# Side-chain swaps in a minibinder against a ChsH2 zinc ribbon protein

The binder covered a surface of strands, proline-rich loops and helix faces on its target, a ChsH2 rubredoxin-like zinc ribbon domain-containing protein from an unclassified Pseudonocardia. All structures and binding outcomes here were computed, and none was measured.

Target sequence: MSTASLVARHVDALLAGRLLAHRCSECRQITFPMTTACTGCGSFHHEEISLTGRGLLLFATHAGAPPAGPHPAETAPHVYCHVLLDEGVPVHAILLDVAATPEAMADLYERRNVIVDVAVPATADPLPLPAFRLRRPGRY

Starting design, 71 residues: GKRYYMLIFLITQKGDKATAAVYFDADSDEIYYLDMEYTRDKDGRITAVTETFRDKDGTVLSTVTFPRIRN

Co-folded model of the target and the binder:
Amino acid sequence: MSTASLVARHVDALLAGRLLAHRCSECRQITFPMTTACTGCGSFHHEEISLTGRGLLLFATHAGAPPAGPHPAETAPHVYCHVLLDEGVPVHAILLDVAATPEAMADLYERRNVIVDVAVPATADPLPLPAFRLRRPGRY
Amino acid sequence: GKRYYMLIFLITQKGDKATAAVYFDADSDEIYYLDMEYTRDKDGRITAVTETFRDKDGTVLSTVTFPRIRN
């Protein structure tokens, strides 16, 4: 499958609330997003798997990570984050429903066991990154 | 092609080091690189990530280290 086809499939999966990855048949490394070659060993042999979409919030910032590049100014502010999925896969993502402010970041950094779940943004043209929400108490 | 804002694809990931390609506009061939290195404590828990953003020529644009949220 070509890189362009994998990108389209990745984005379609995100719109359906799914995280698709490759598990390498040779070294068993999970690569997310899906790529043509294993990021660990370079093998083209893999199986497609669906990740749970649950994880721990590792890092969060309102200042952009990666740094903002030449992109449209109309893009809404985002909280960028890293999530460690239950499968042990760290992913770049955005965090929904958290204010992109230093105060909100400080509050997150004082919390314990910050669990997140994959979510579908309400916007018509979301970034091609997975989105997550903080797990609310009592939601199982 | 289809237009994407902020498309990120991993190139390599070995242990605690990874490099990704970043495209801000799918209609442009301009590529950026994001290098990532996770730091762990003696028990193997991730304690930080250092991210280095580079342009197409490899020139460093920024380096930031994020401490881990308490989990």

In the starting model, binder Y38, I46, V49, F66, R68 and I69 gathered around target F59. Binder E51 hydrogen-bonded to target H82 and H92, while the binder's N-terminal segment lay against the target's first helix and nearby loops. Each variant was made from, and compared with, the best design so far, called the working design. Swaps always refer to binder residues.

## 1. L34A/F66V

With L34A/F66V, the complex was predicted to form less readily. L34, in the binder's third strand, had rested on target H92, which alanine no longer held. In the fifth strand, valine at 66 kept target F59 but lost T61. Both swaps removed nonpolar bulk and probably loosened the fit, though their effects were not separated.

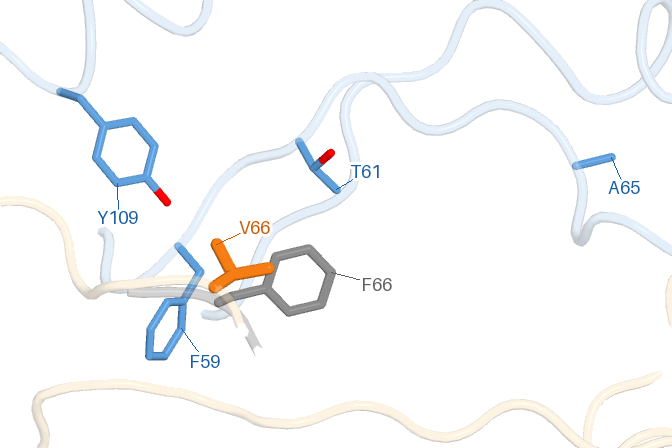
F66V near target F59 and T61, with the old side chain gray, the new one orange and target residues blue. Only one of the repeated predictions is pictured each time, with dashes for its possible hydrogen bonds; a bond that most other predictions lack is treated as absent in the text.

## 2. Q13L/R68K

Q13L/R68K was expected to bind far worse. The backbone of Q13, in the first strand, had hydrogen-bonded to target Q29 and T39, and binder R68 had lain against target L58 and F59. The variant could not be placed reliably on the target, so its contacts offered no explanation.

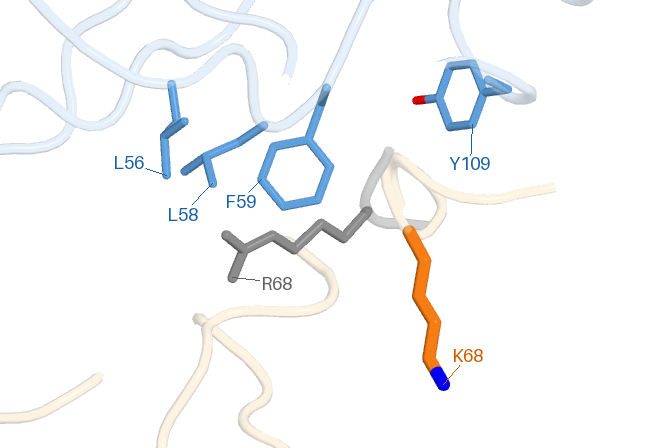
R68K near target L58 and F59, with the variant laid onto the earlier design's pose.

## 3. P67R/N71F

For P67R/N71F, the computed verdict was a gain, and this became the working design. Arginine at 67 kept proline's backbone hydrogen bond to target Y109. At the C-terminus, phenylalanine gave up asparagine's hydrogen bonds to the backbone of target L57, N113 and V114, and only grazed R112 and N113. These contacts did not explain the improvement.

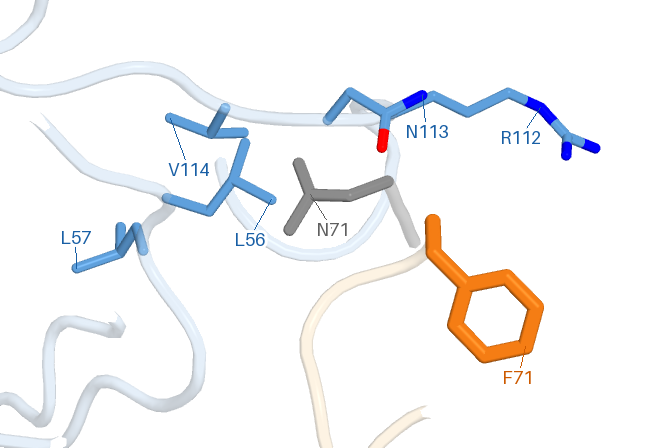
N71F beside target L57, R112, N113 and V114.

## 4. Y4F/V49T

After Y4F/V49T, the modelled complex formed far less readily. Loop residue 4 lost its hydroxyl and moved from target P72 to L127. Threonine at 49, in the fourth strand, still met target F59 and H82, but binder L34 and E51 both lost their hold on target H92. A polar group at 49 may have unsettled this patch, although Y4F could also have been responsible.

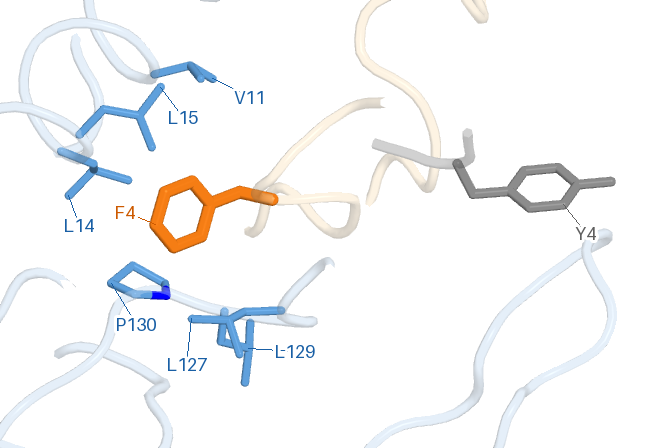
Y4F near target L15, L127 and L129, with the old binder laid onto the new pose.

## 5. K2W/S62M

The prediction for K2W/S62M was worse binding. Neither original residue had held a steady contact. Tryptophan brushed target I94, T123 and D125, and methionine settled on target P67, while binder L7 lost target P128. The added hydrophobic bulk apparently offered too little to offset the disturbance.

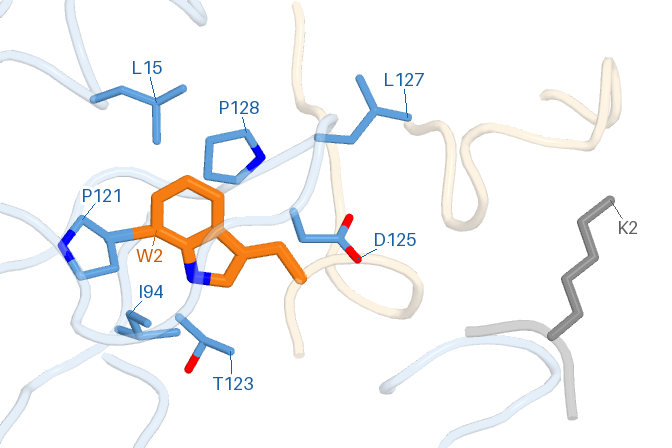
K2W near target I94, T123 and D125, with the old binder laid onto the new pose.

## 6. R67V/I69H

R67V/I69H drew a neutral computed verdict and was not kept. Valine at 67 lost the backbone hydrogen bond to target Y109. Histidine at 69 gave up isoleucine's packing against target L57, L58 and Y109, along with its backbone pairing with L58. Binder F71 moved onto target L57, L58 and F59, plausibly compensating by covering much of the vacated surface.

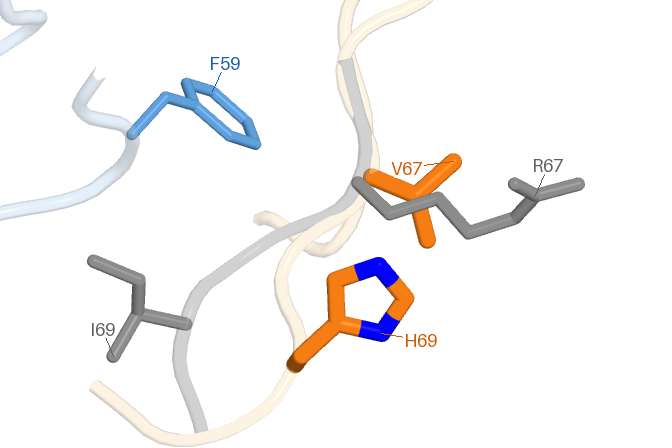
I69H and R67V near target F59, with the old binder laid onto the new pose.

## 7. L10Y/I46K

With L10Y/I46K, the complex was predicted to form more readily, and both swaps were carried forward. L10, in the first strand, had only skimmed target F32, T35 and T39. In a shifted pose, tyrosine lay against target P90 and H92 and hydrogen-bonded to H92, a site that seemed to suit a ring with a polar tip. Lysine at loop position 46 met target F59 more firmly than isoleucine had. The binder's N-terminal contacts also rearranged, and neither swap could be credited alone.

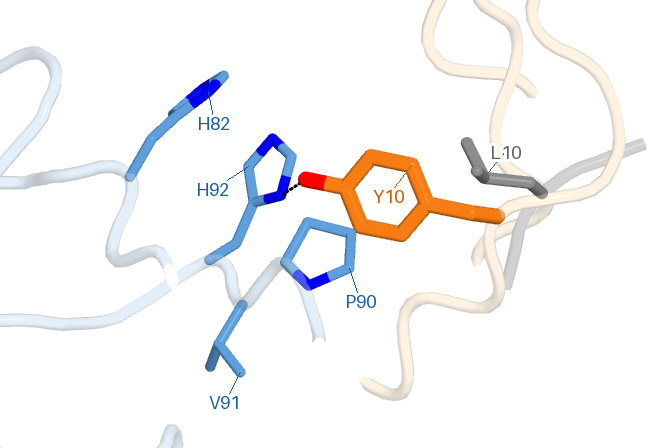
L10Y near target P90 and H92, with the old binder laid onto the new pose.

## 8. K46Y/E51R

K46Y/E51R was expected to bind far worse, and no dependable pose emerged. Binder K46 had rested on target F59, and E51, in the fourth strand, had hydrogen-bonded to target H82 and H92. Arginine is longer, oppositely charged and unable to accept hydrogen bonds as a carboxylate does. That made it a plausible cause, although K46Y was not excluded.

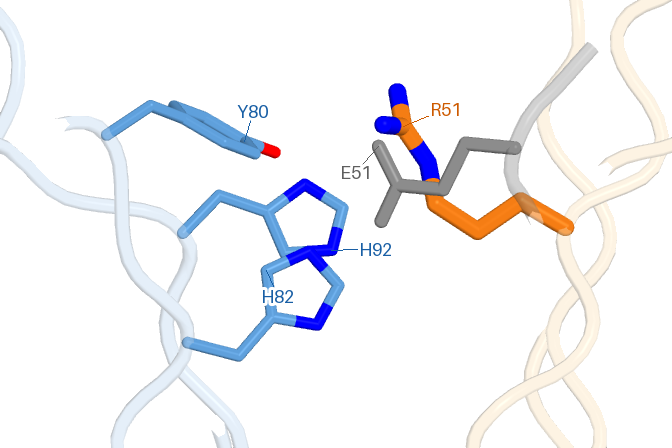
E51R beside target Y80, H82 and H92.

## 9. I69K/F71V

For I69K/F71V, the computed verdict was a large loss. Loop residue I69 had nestled among target L57, L58, F59, L108, Y109 and V114, whereas lysine found no lasting contact. Valine at 71 met target E110, the pose shifted, and binder Y10 lost its packing against target H92. The hydrophobic pocket probably disfavored a charge, and this time no F71 was available to compensate.

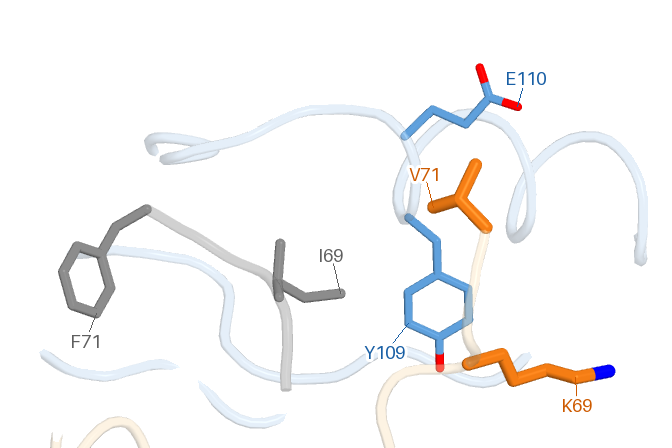
I69K and F71V near target Y109 and E110, with the old binder laid onto the new pose.

## 10. M6Y/F71N

After M6Y/F71N, the modelled complex formed about as readily, and the working design stood. Tyrosine at loop position 6 kept target L129, exchanged L127 for H71 and P128, and paired with the P128 backbone. Asparagine at 71 restored hydrogen bonds to the backbone of target L57, N113 and V114, but binder R68 and R70 lost theirs to target L58 and N113, respectively. The gains and losses may have cancelled.

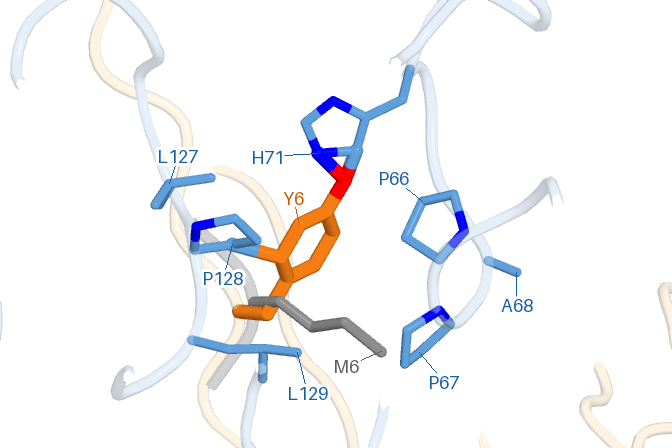
M6Y beside target H71, L127, P128 and L129.

## 11. Y10N/I69W

The prediction for Y10N/I69W was far worse binding, with no trustworthy placement on the target. Asparagine lacked the ring and reach that tyrosine had used at target P90 and H92. Tryptophan may have been too large for the pocket between target L58 and Y109. Either swap could have accounted for the result.

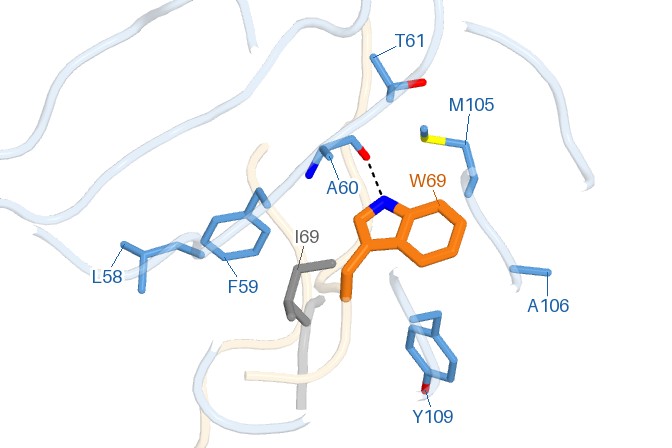
I69W beside target L58, F59 and Y109.

## 12. F24I/R68K

F24I/R68K was computed to be neutral and was not adopted. Loop residue F24 had covered target G69, P70 and H71, while isoleucine only grazed P70. Lysine at 68 kept target F59 but lost arginine's hydrogen bond to the L58 backbone, and binder F71 gained contact with that leucine. The tolerance of R68K pointed to Q13L as the likelier problem in variant 2, although the working design had since changed.

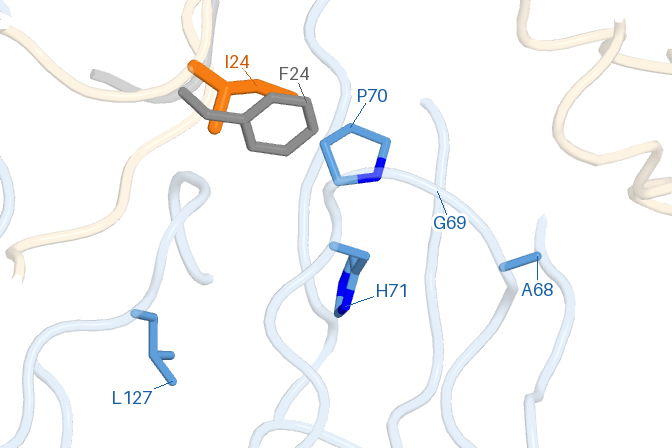
F24I beside target G69, P70 and H71.

## 13. Y10L/F66Y

With Y10L/F66Y, the complex was predicted to form far less readily, and its pose was uncertain. Leucine at 10 removed the group that had hydrogen-bonded to target H92, but earlier designs had docked with leucine there. Suspicion therefore also fell on position 66, where phenylalanine had fitted against target F59, A60, T61, Y80, C81 and H82, perhaps leaving no room for a hydroxyl.

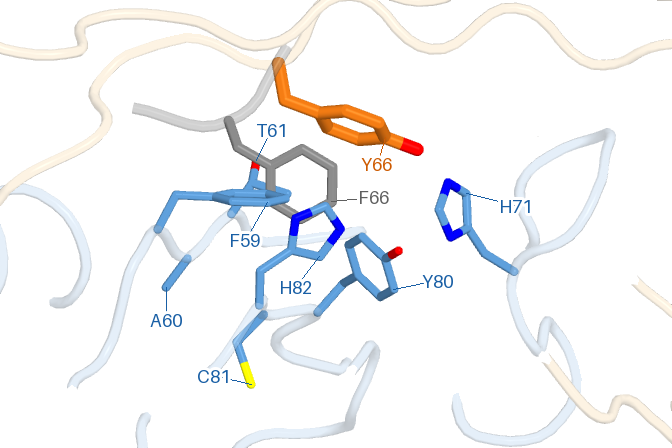
F66Y among target F59, T61, Y80, C81 and H82.

## 14. R67D/I69L

R67D/I69L was expected to bind far worse. Aspartate lost arginine's backbone pairing with target A60 and its contact with Y109. In the shifted pose, leucine at 69 left the hydrophobic pocket and merely brushed target Y109. Aspartate favors strands poorly and leucine branches differently from isoleucine, so either may have disrupted the pairing with the target strand.

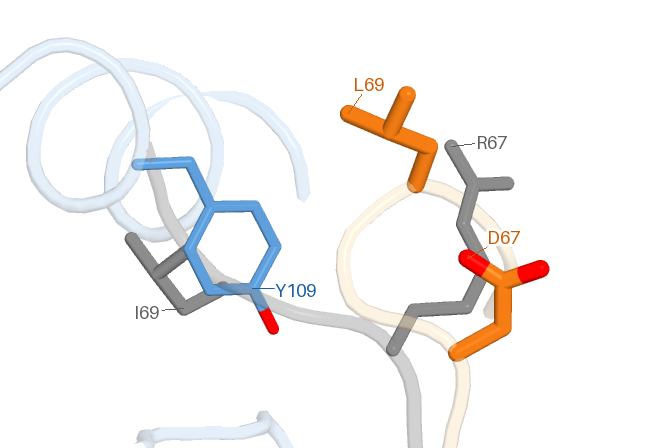
I69L and R67D near target Y109, with the old binder laid onto the new pose.

## 15. R3Q/L7V

For R3Q/L7V, the computed verdict was a gain, and both swaps entered the working design. Loop residue R3 had scarcely reached target V11, D12 and L15. Glutamine lay against target L15 and P126 and hydrogen-bonded to the backbone of D125 and L127, a role well suited to an amide. The smaller valine at binder position 7 kept target V7 but released H10. Binder Y4 meanwhile moved from the target's P70–P72 loop onto helix residues V11, L14 and L15. Either swap may have enabled this repacking.

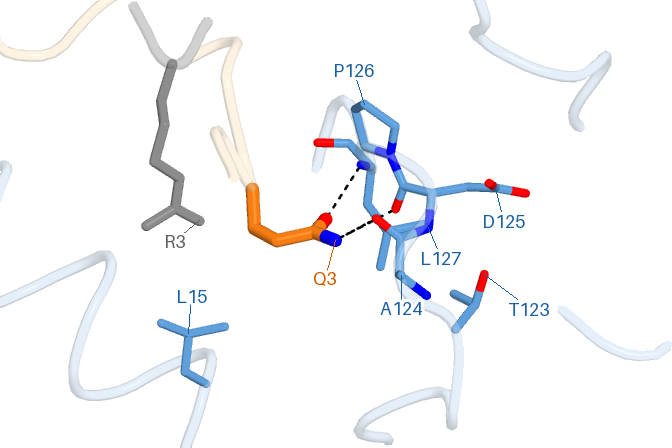
R3Q near target L15, D125, P126 and L127, with the old binder laid onto the new pose.

## 16. F66L/F71L

After F66L/F71L, the modelled complex formed about as readily, and the swaps were not kept. Leucine at 66 retained target F59, A60, T61 and C81 while losing Y80 and H82, suggesting that a ring was not essential. Residue 71 hydrogen-bonded to target R112 through its own backbone with either side chain.

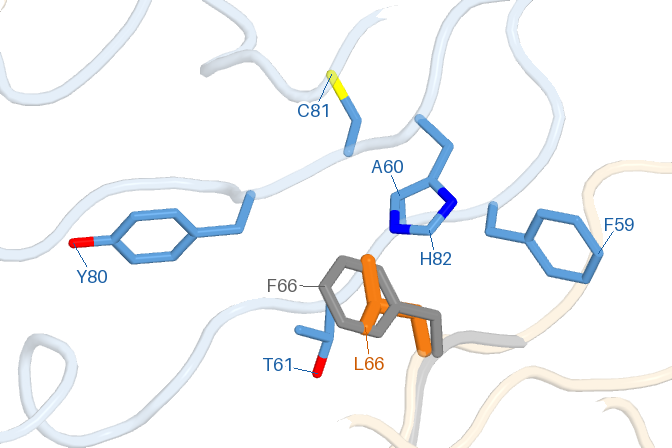
F66L among target F59, A60, T61, Y80, C81 and H82.

## The resulting design and the target's preferences

The best design was variant 15, which carried R3Q/L7V/L10Y/I46K/P67R/N71F. It was predicted to bind far better than the starting design, with a confidently modelled interface.

Final sequence: GKQYYMVIFYITQKGDKATAAVYFDADSDEIYYLDMEYTRDKDGRKTAVTETFRDKDGTVLSTVTFRRIRF

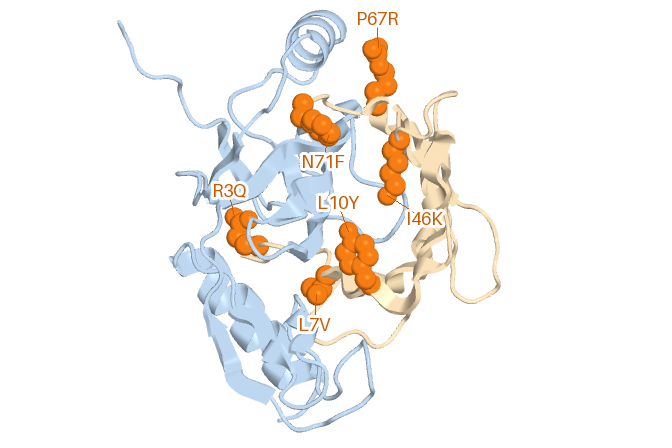
The whole final complex, with the target pale blue, the binder pale orange and side chains that differ from the start as orange spheres.

Because swaps came in pairs, preferences at single positions remained inferences. The predictions favored backbone pairing of binder residues 67 and 69 with target A60 and L58, supported by isoleucine at 69 in the hydrophobic pocket and phenylalanine or leucine at 66. Around target H82 and H92, they favored hydrogen-bonding partners, glutamate at 51 and tyrosine at 10, flanked by nonpolar binder L34 and V49. At the target's first helix and D125–P130 loop, they favored glutamine at 3 for backbone hydrogen bonds, with tyrosine at 4 and valine at 7 for packing. Binder positions 6, 24, 68 and 71 appeared more forgiving.

The predictions disfavored variants that shrank 34 and 66 together, put leucine at 13, placed arginine at 51 or aspartate at 67, added a hydroxyl at 49 or 66, or added bulk at peripheral positions 2 and 62. Replacing I69 was tolerated only when another hydrophobic side chain covered part of its site.